# Shaping an antibody interface against a helix-turn-helix protein

The starting design is an antibody Fv that lays its heavy-chain CDR-H3 loop along a strand of its target, a DNA-binding helix-turn-helix protein.

Target: MQNIVEFIKEEMSNRGMTYDLLAEKAGTTRQNLWTKLNKNTRPNFETVRKILAALDYDLVVEKKKGAADPGEKEIADFFASTDEEQVSYECVQALFSTMGYSLELKTHKNEENVKQGIDNY

Starting design: VH: QVQLKQSGAELMKPGASVKISCKATGYDITDHNIEWVKQRPGHGLEWIGEIDPDSGGANYNEKFKGKATLTADTSSNTAYMQLSSLTSEDSAVYYCARDPLYVQSFRLNKVLDFWGQGTSVTVSS VL: DIQLTQSPASLSASVGETVTITCRASGNIHKILAWYQQKQGKSPQLLVYNANRLNDGVPSRFSGSGSGTQYSLKINSLQPEDFGNYYCQHGDAYSITFGGGTKLELK

Computed backbone of the complex, before any changes:
Amino acid sequence: MQNIVEFIKEEMSNRGMTYDLLAEKAGTTRQNLWTKLNKNTRPNFETVRKILAALDYDLVVEKKKGAADPGEKEIADFFASTDEEQVSYECVQALFSTMGYSLELKTHKNEENVKQGIDNY
Amino acid sequence: QVQLKQSGAELMKPGASVKISCKATGYDITDHNIEWVKQRPGHGLEWIGEIDPDSGGANYNEKFKGKATLTADTSSNTAYMQLSSLTSEDSAVYYCARDPLYVQSFRLNKVLDFWGQGTSVTVSS
Amino acid sequence: DIQLTQSPASLSASVGETVTITCRASGNIHKILAWYQQKQGKSPQLLVYNANRLNDGVPSRFSGSGSGTQYSLKINSLQPEDFGNYYCQHGDAYSITFGGGTKLELK
């Protein structure tokens, strides 16, 4: 199971994308981006979302099939009560899983879910 | 290839009920919500409500509570909307549309990425 | 409860011109805004989501922008197939709201 930081670095390498260019697209500085990807093992959700968007990934919330209690409004209440700069991407994934959802990546090109090997079971 | 195919046009009398179908092909309807939208000439687009086809849970625009009933049949990959107690104000084109439920700015974001072709309902006088 | 005010209500333009349509929200919607095109006799089709993300298959002459309460759709170098109606839309966990629409007509 590949963590999100490793996935992002792999995507940068595959695209030949520099820290300067990614930082510009993500609305941050090169220094801040480098620190978050190399010195932080659990970057916050908003940071990860901005980086993924700069790599042309959309975040999609998919309902788990057979979930007895889908919590769309519970997710909205969670977002309203949570500072996205104070929670890790992994923590948000785990909380979505307990609410009957999974947080998935989709590219613009094919709208296919990008499997990261992160499993909420 | 994702497609939503709706049932054909309906000519109805006042006070009757009509049931519009929305069959999904190219994906499992239980994966995403289905939104329903009304369009009358000069009134633009109005959101009626949504259904989660997996759970059967529905949410309605307050304006359409008591008017519209949303259901789904997962075995046929089809969503339905029933309109009751029809009046001339219900004469419109009705659309179903898919909502993948995106996340934007740490918020849920409802977007209608695929639409049915529309079902015209005409209520005679 | 978010309201969307779309302007202009109608607009005439020639092939090859550039046009801009605006959508104002009654409160901050955090780029949770989509644009749809509806041609005569057809269903709406998604053009832009998340304020500035182009949907697959949409020509690059379309672009979206904005933040906070002010959003725009720009169409560069209009083509004959671009004439029709355009709608902005906001949707959160509670409701979906549409702008009033903009009719783009051939001059």

Residues are numbered sequentially along each chain, not by an antibody scheme. Heavy L101 and V103 form backbone hydrogen bonds with target V61 and L59, while heavy F106 and L108 cover a hydrophobic patch around target F79. Nearby, heavy D28 and D31 form salt bridges with target K65, heavy K110 with target E72, and light R53 with target D58.

Every structure and effect on binding here comes from computation, not experiment. Each step modifies the baseline, the best design so far.

## The heavy-chain loops

Step 1 makes heavy R107->K, where the arginine only grazes target F79. Predicted binding shifts in neither direction, and the baseline stays. Lysine grazes the same residue, suggesting that this peripheral site hardly distinguishes the two positive side chains.

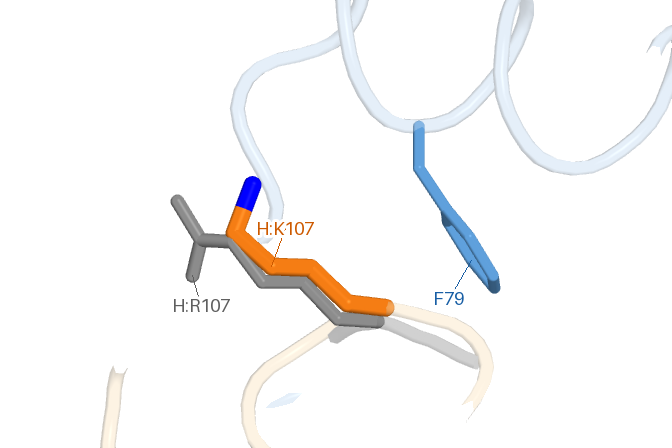
Heavy R107->K beside target F79, with the old side chain gray, the new one orange and the target blue. Only one of the repeated predictions is pictured each time, with dashes for its possible hydrogen bonds; the text counts only contacts that most of the models share.

Step 2 makes heavy L101->I. The leucine rests against target V61 and E72, besides forming its backbone bond. In the modelled complex, the variant binds about as favorably as the baseline and is not adopted. Isoleucine loses the packing but keeps the backbone bond, which may be the more important contact.

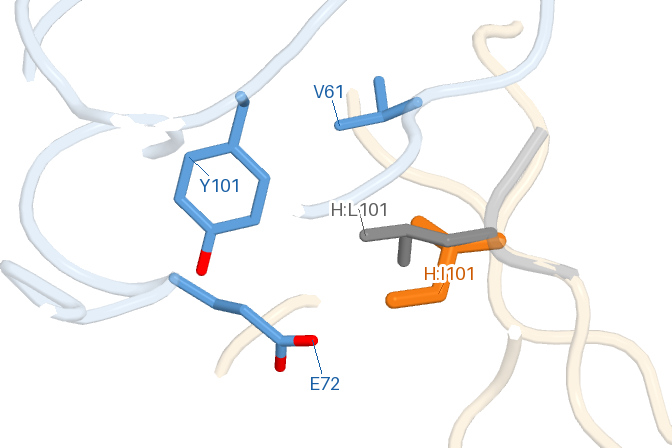
Heavy L101->I with target V61, E72 and Y101.

Step 3, heavy N33->V, replaces a hydrogen-bond partner of target E72. The variant roughly ties on predicted affinity, so asparagine stays. Valine scarcely reaches target E72, but heavy V103 and L108 gain packing on target L59 and V61, and heavy D113 forms a salt bridge with target K106. These gains may offset the lost bond.

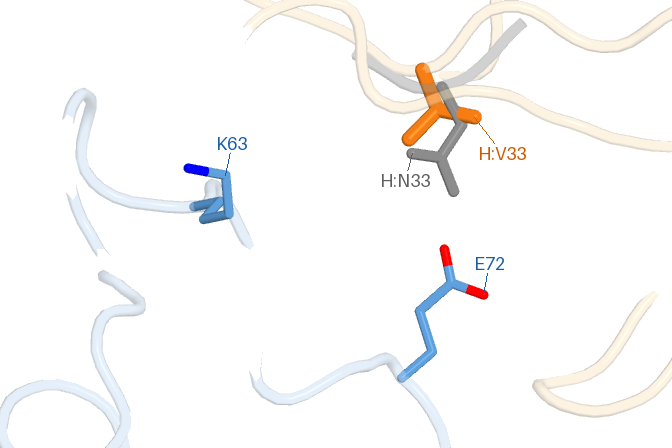
Heavy N33->V with target K63 and E72.

Step 4 combines heavy D54->E, S105->E and R107->Q. The aspartate hydrogen-bonds to the backbone of target G66, while the serine and arginine brush target R49 and F79. Computed affinity moves upward, and all three substitutions enter the baseline. Their contacts are unchanged, though heavy V103 gains packing on target L59. A more negative loop might suit target R49, but no single substitution can be credited.

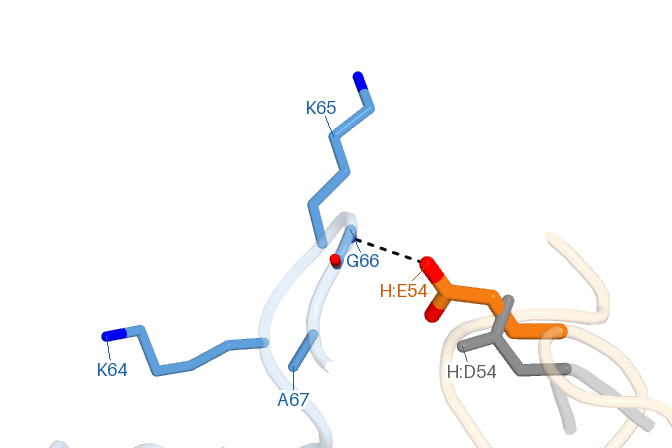
Heavy D54->E with target K64, K65, G66 and A67.

Step 5, heavy L101->Y, returns to the leucine lying against target V61 and E72. The predicted interaction is greatly weakened, and leucine stays. The variant has no reliably modelled placement. Since isoleucine is tolerated, the likely difficulty is fitting a large ring beside the paired backbones.

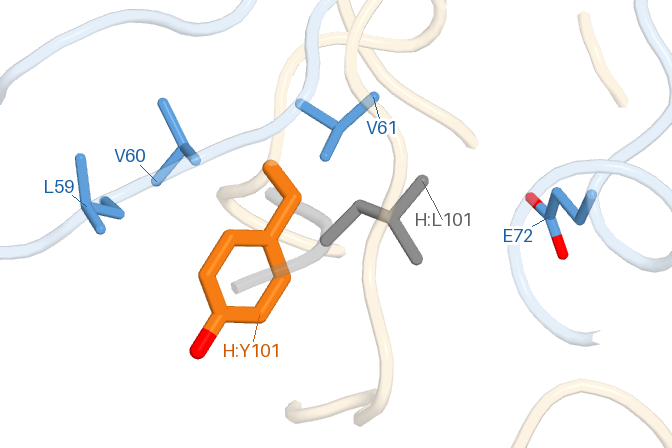
Heavy L101->Y, laid onto the earlier design's pose, with target L59, V60, V61 and E72.

Step 6 makes heavy N109->G at a residue with no persistent target contact. Predicted binding worsens sharply, and the substitution is dropped. No dependable pose emerges, and direct contacts do not explain the loss. Glycine's flexibility may unsettle the shape of CDR-H3.

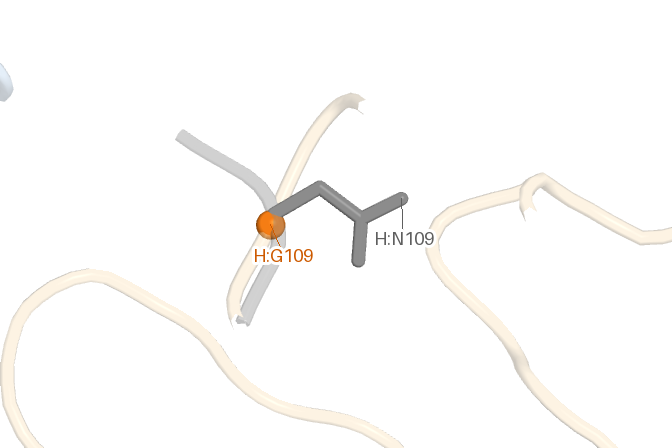
Heavy N109->G, with no target residue close enough to be drawn.

## The hydrophobic patch and the light-chain flank

Step 7 combines heavy F106->I with light L54->M and D56->P. The phenylalanine nestles among target F45, F78, F79, T82 and E84; light L54 skims target H108, and light D56 meets target K109. The direction of predicted binding is downward, so the baseline stands.

Isoleucine loses target F78, methionine still skims target H108, and proline packs against that histidine. Light Y94 gains a hydrogen bond to target D77. Poorer filling of the aromatic patch is a plausible cause, but the three effects cannot be separated.

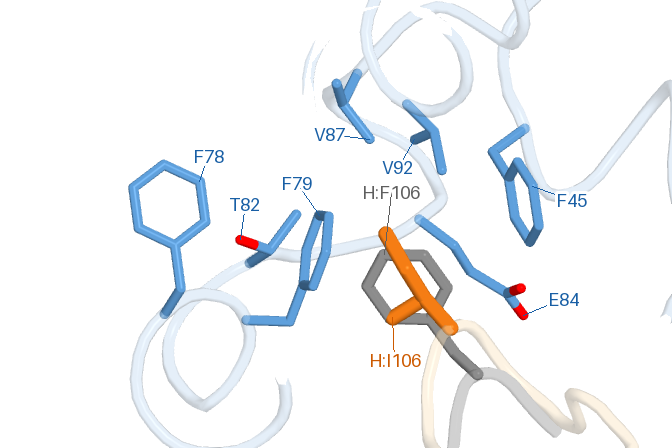
Heavy F106->I among target F45, F78, F79, T82 and E84.

Step 8 combines heavy G57->S with light N50->F and A93->M. The glycine and asparagine lightly touch target D69 and D58, respectively, and the alanine sits against target E72. In the model, this variant binds far less favorably than the baseline and is discarded. Its placement is uncertain. All three residues grow, so crowding is possible, though none can be singled out.

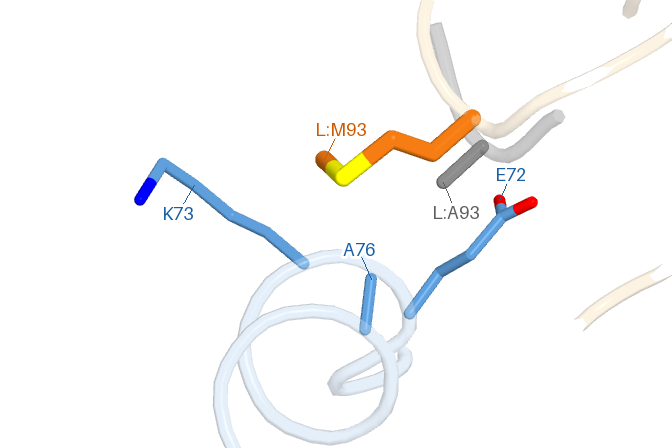
Light A93->M with target E72, K73 and A76.

Step 9, light R53->G, removes an arginine that forms salt bridges with target D56 and D58. Against the baseline, the variant loses on predicted affinity, and arginine stays. Glycine makes only glancing contact with target H108 and K109. The cost could reflect lost charge pairing, lost bulk or a looser loop.

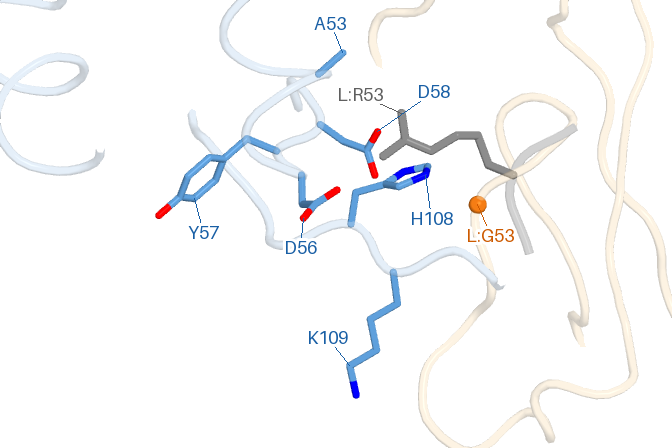
Light R53->G with target D56, D58, H108 and K109.

Step 10 makes heavy L108->Y, where leucine fits against target E72, I75 and F79. Computed affinity moves steeply downward, and leucine is retained. The complex can no longer be placed with confidence. Tyrosine is probably too large, or its hydroxyl too polar, for this spot on the helix.

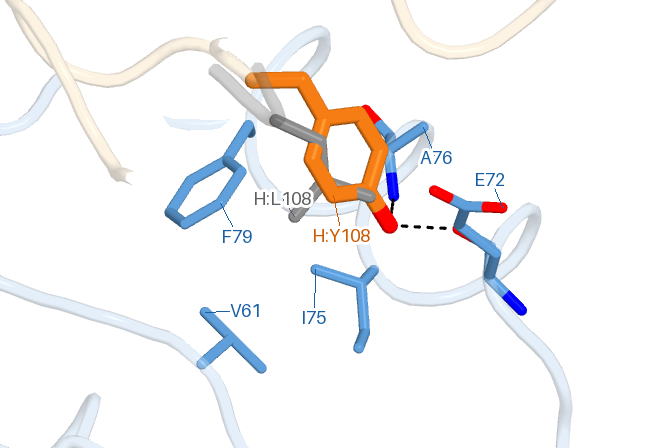
Heavy L108->Y with target V61, E72, I75, A76 and F79.

## CDR-H2 and CDR-H3

Step 11 makes heavy D52->Y. The aspartate forms a salt bridge with target K63 but also lies near the negative target D69. Predicted binding improves, and tyrosine joins the baseline. Its ring rests on target P70; elsewhere, light L54 gains contact with target N110 and heavy F106 loses target F78. New packing and relief of repulsion appear to outweigh the salt bridge.

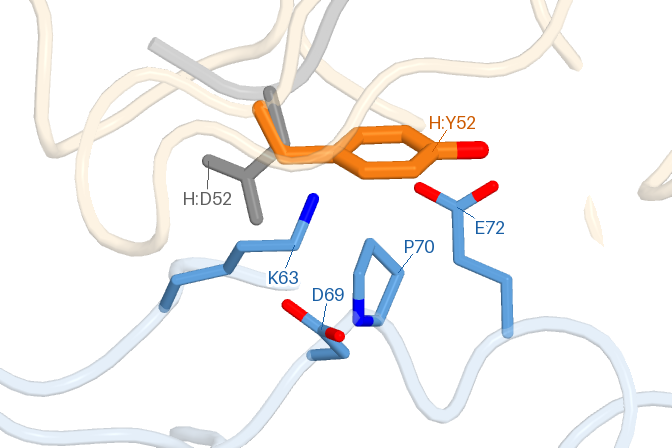
Heavy D52->Y with target K63, D69, P70 and E72.

Step 12, heavy F106->H, changes the ring that contacts target F45, F79, T82 and E84. The modelled interaction is severely weakened, so phenylalanine stays. No trustworthy pose is found. Histidine is aromatic but smaller and more polar, which suggests that this patch needs hydrophobic bulk.

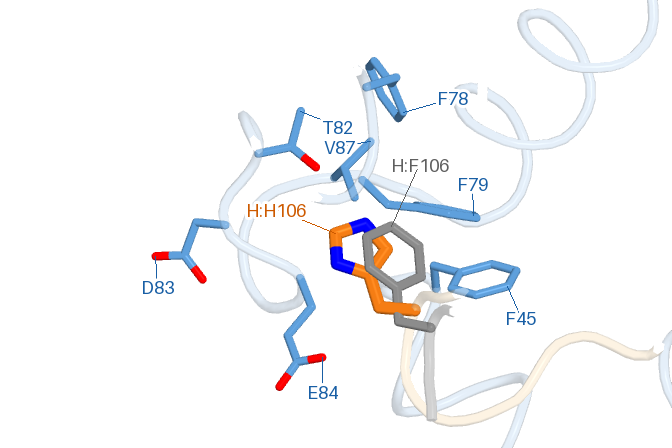
Heavy F106->H among target F45, F78, F79, T82 and E84.

Step 13 makes heavy P100->Q, where proline only just reaches target V60 and V61. Predicted binding turns strongly upward, and glutamine is carried forward. It hydrogen-bonds to the backbone of target V61, probably reinforcing the neighboring strand pairing; proline has no hydrogen-bond donor to offer.

Other contacts shift too. Heavy L101 gains packing on target Y101, and heavy E54 trades its bond to target G66 for packing on target A68. Light L54 leaves target N110, and heavy D99 approaches the like-charged target E72.

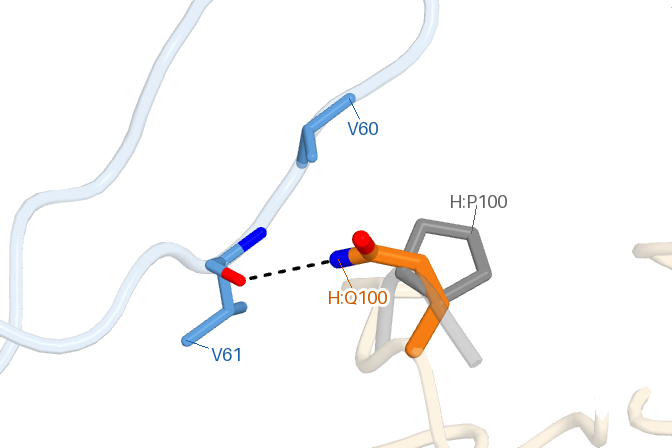
Heavy P100->Q with target V60 and V61.

## The charged rim

Step 14 makes light R53->Y. The arginine pairs with target D56 and D58 and leans on target H108. In the modelled complex, the variant binds about as favorably as the baseline, which is kept. Tyrosine retains the histidine contact without either salt bridge, and heavy V103 loses contact with target L103. Read alongside the glycine result, this suggests that a substantial side chain matters more here than charge.

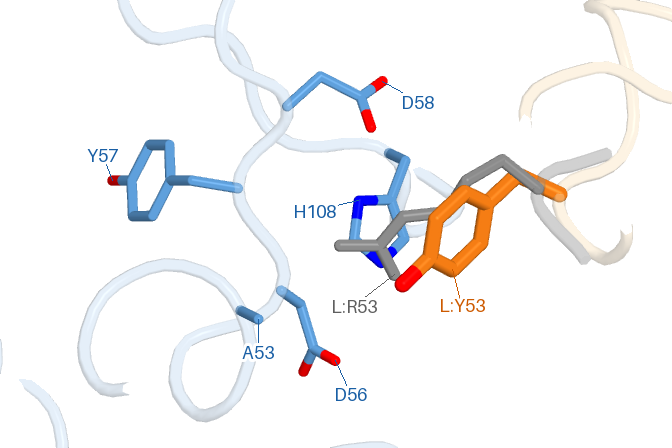
Light R53->Y with target D56, Y57, D58 and H108.

Step 15, heavy E54->V, replaces a glutamate that now pairs with target K63 and touches target A68. The variant is about level on predicted affinity, so glutamate stays. Valine lies against target A67 and A68, where nonpolar contact may compensate for the missing salt bridge.

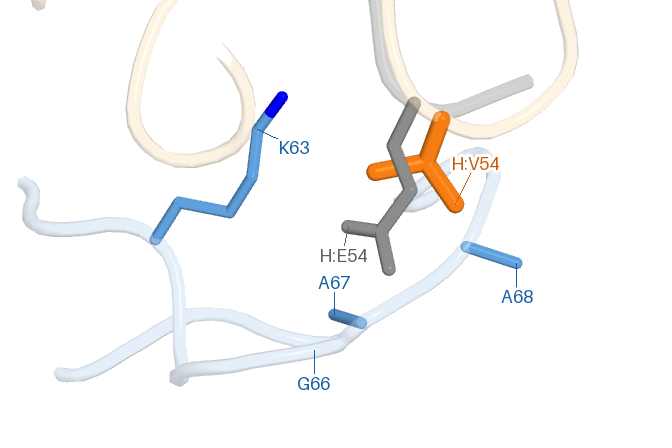
Heavy E54->V with target K63, G66, A67 and A68.

## The whole interface

The best design is the baseline set in step 13, carrying heavy D52->Y, D54->E, P100->Q, S105->E and R107->Q. Its predicted binding is far better than the starting design's, and its interface is modelled with confidence.

Final design: VH: QVQLKQSGAELMKPGASVKISCKATGYDITDHNIEWVKQRPGHGLEWIGEIYPESGGANYNEKFKGKATLTADTSSNTAYMQLSSLTSEDSAVYYCARDQLYVQEFQLNKVLDFWGQGTSVTVSS VL: DIQLTQSPASLSASVGETVTITCRASGNIHKILAWYQQKQGKSPQLLVYNANRLNDGVPSRFSGSGSGTQYSLKINSLQPEDFGNYYCQHGDAYSITFGGGTKLELK

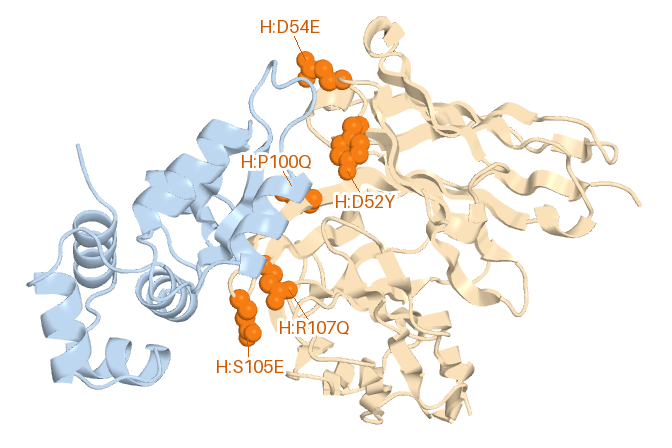
The final complex, with the target pale blue, the binder pale orange and side chains that differ from the start as orange spheres.

The predictions favor a CDR-H3 that pairs with target L59 and V61 through the backbones of heavy V103 and L101, with glutamine at heavy 100 adding a hydrogen bond. They favor leucine or isoleucine at heavy 101, phenylalanine at heavy 106 and leucine at heavy 108.

At the rim, packing appears able to replace salt bridges. Tyrosine is preferred to aspartate at heavy 52, glutamate or valine serves at heavy 54, and arginine or tyrosine serves at light 53.

The predictions argue against tyrosine at heavy 101 or 108, histidine at heavy 106, and glycine at light 53 or heavy 109, a position that seems to matter even without steady contact with the target.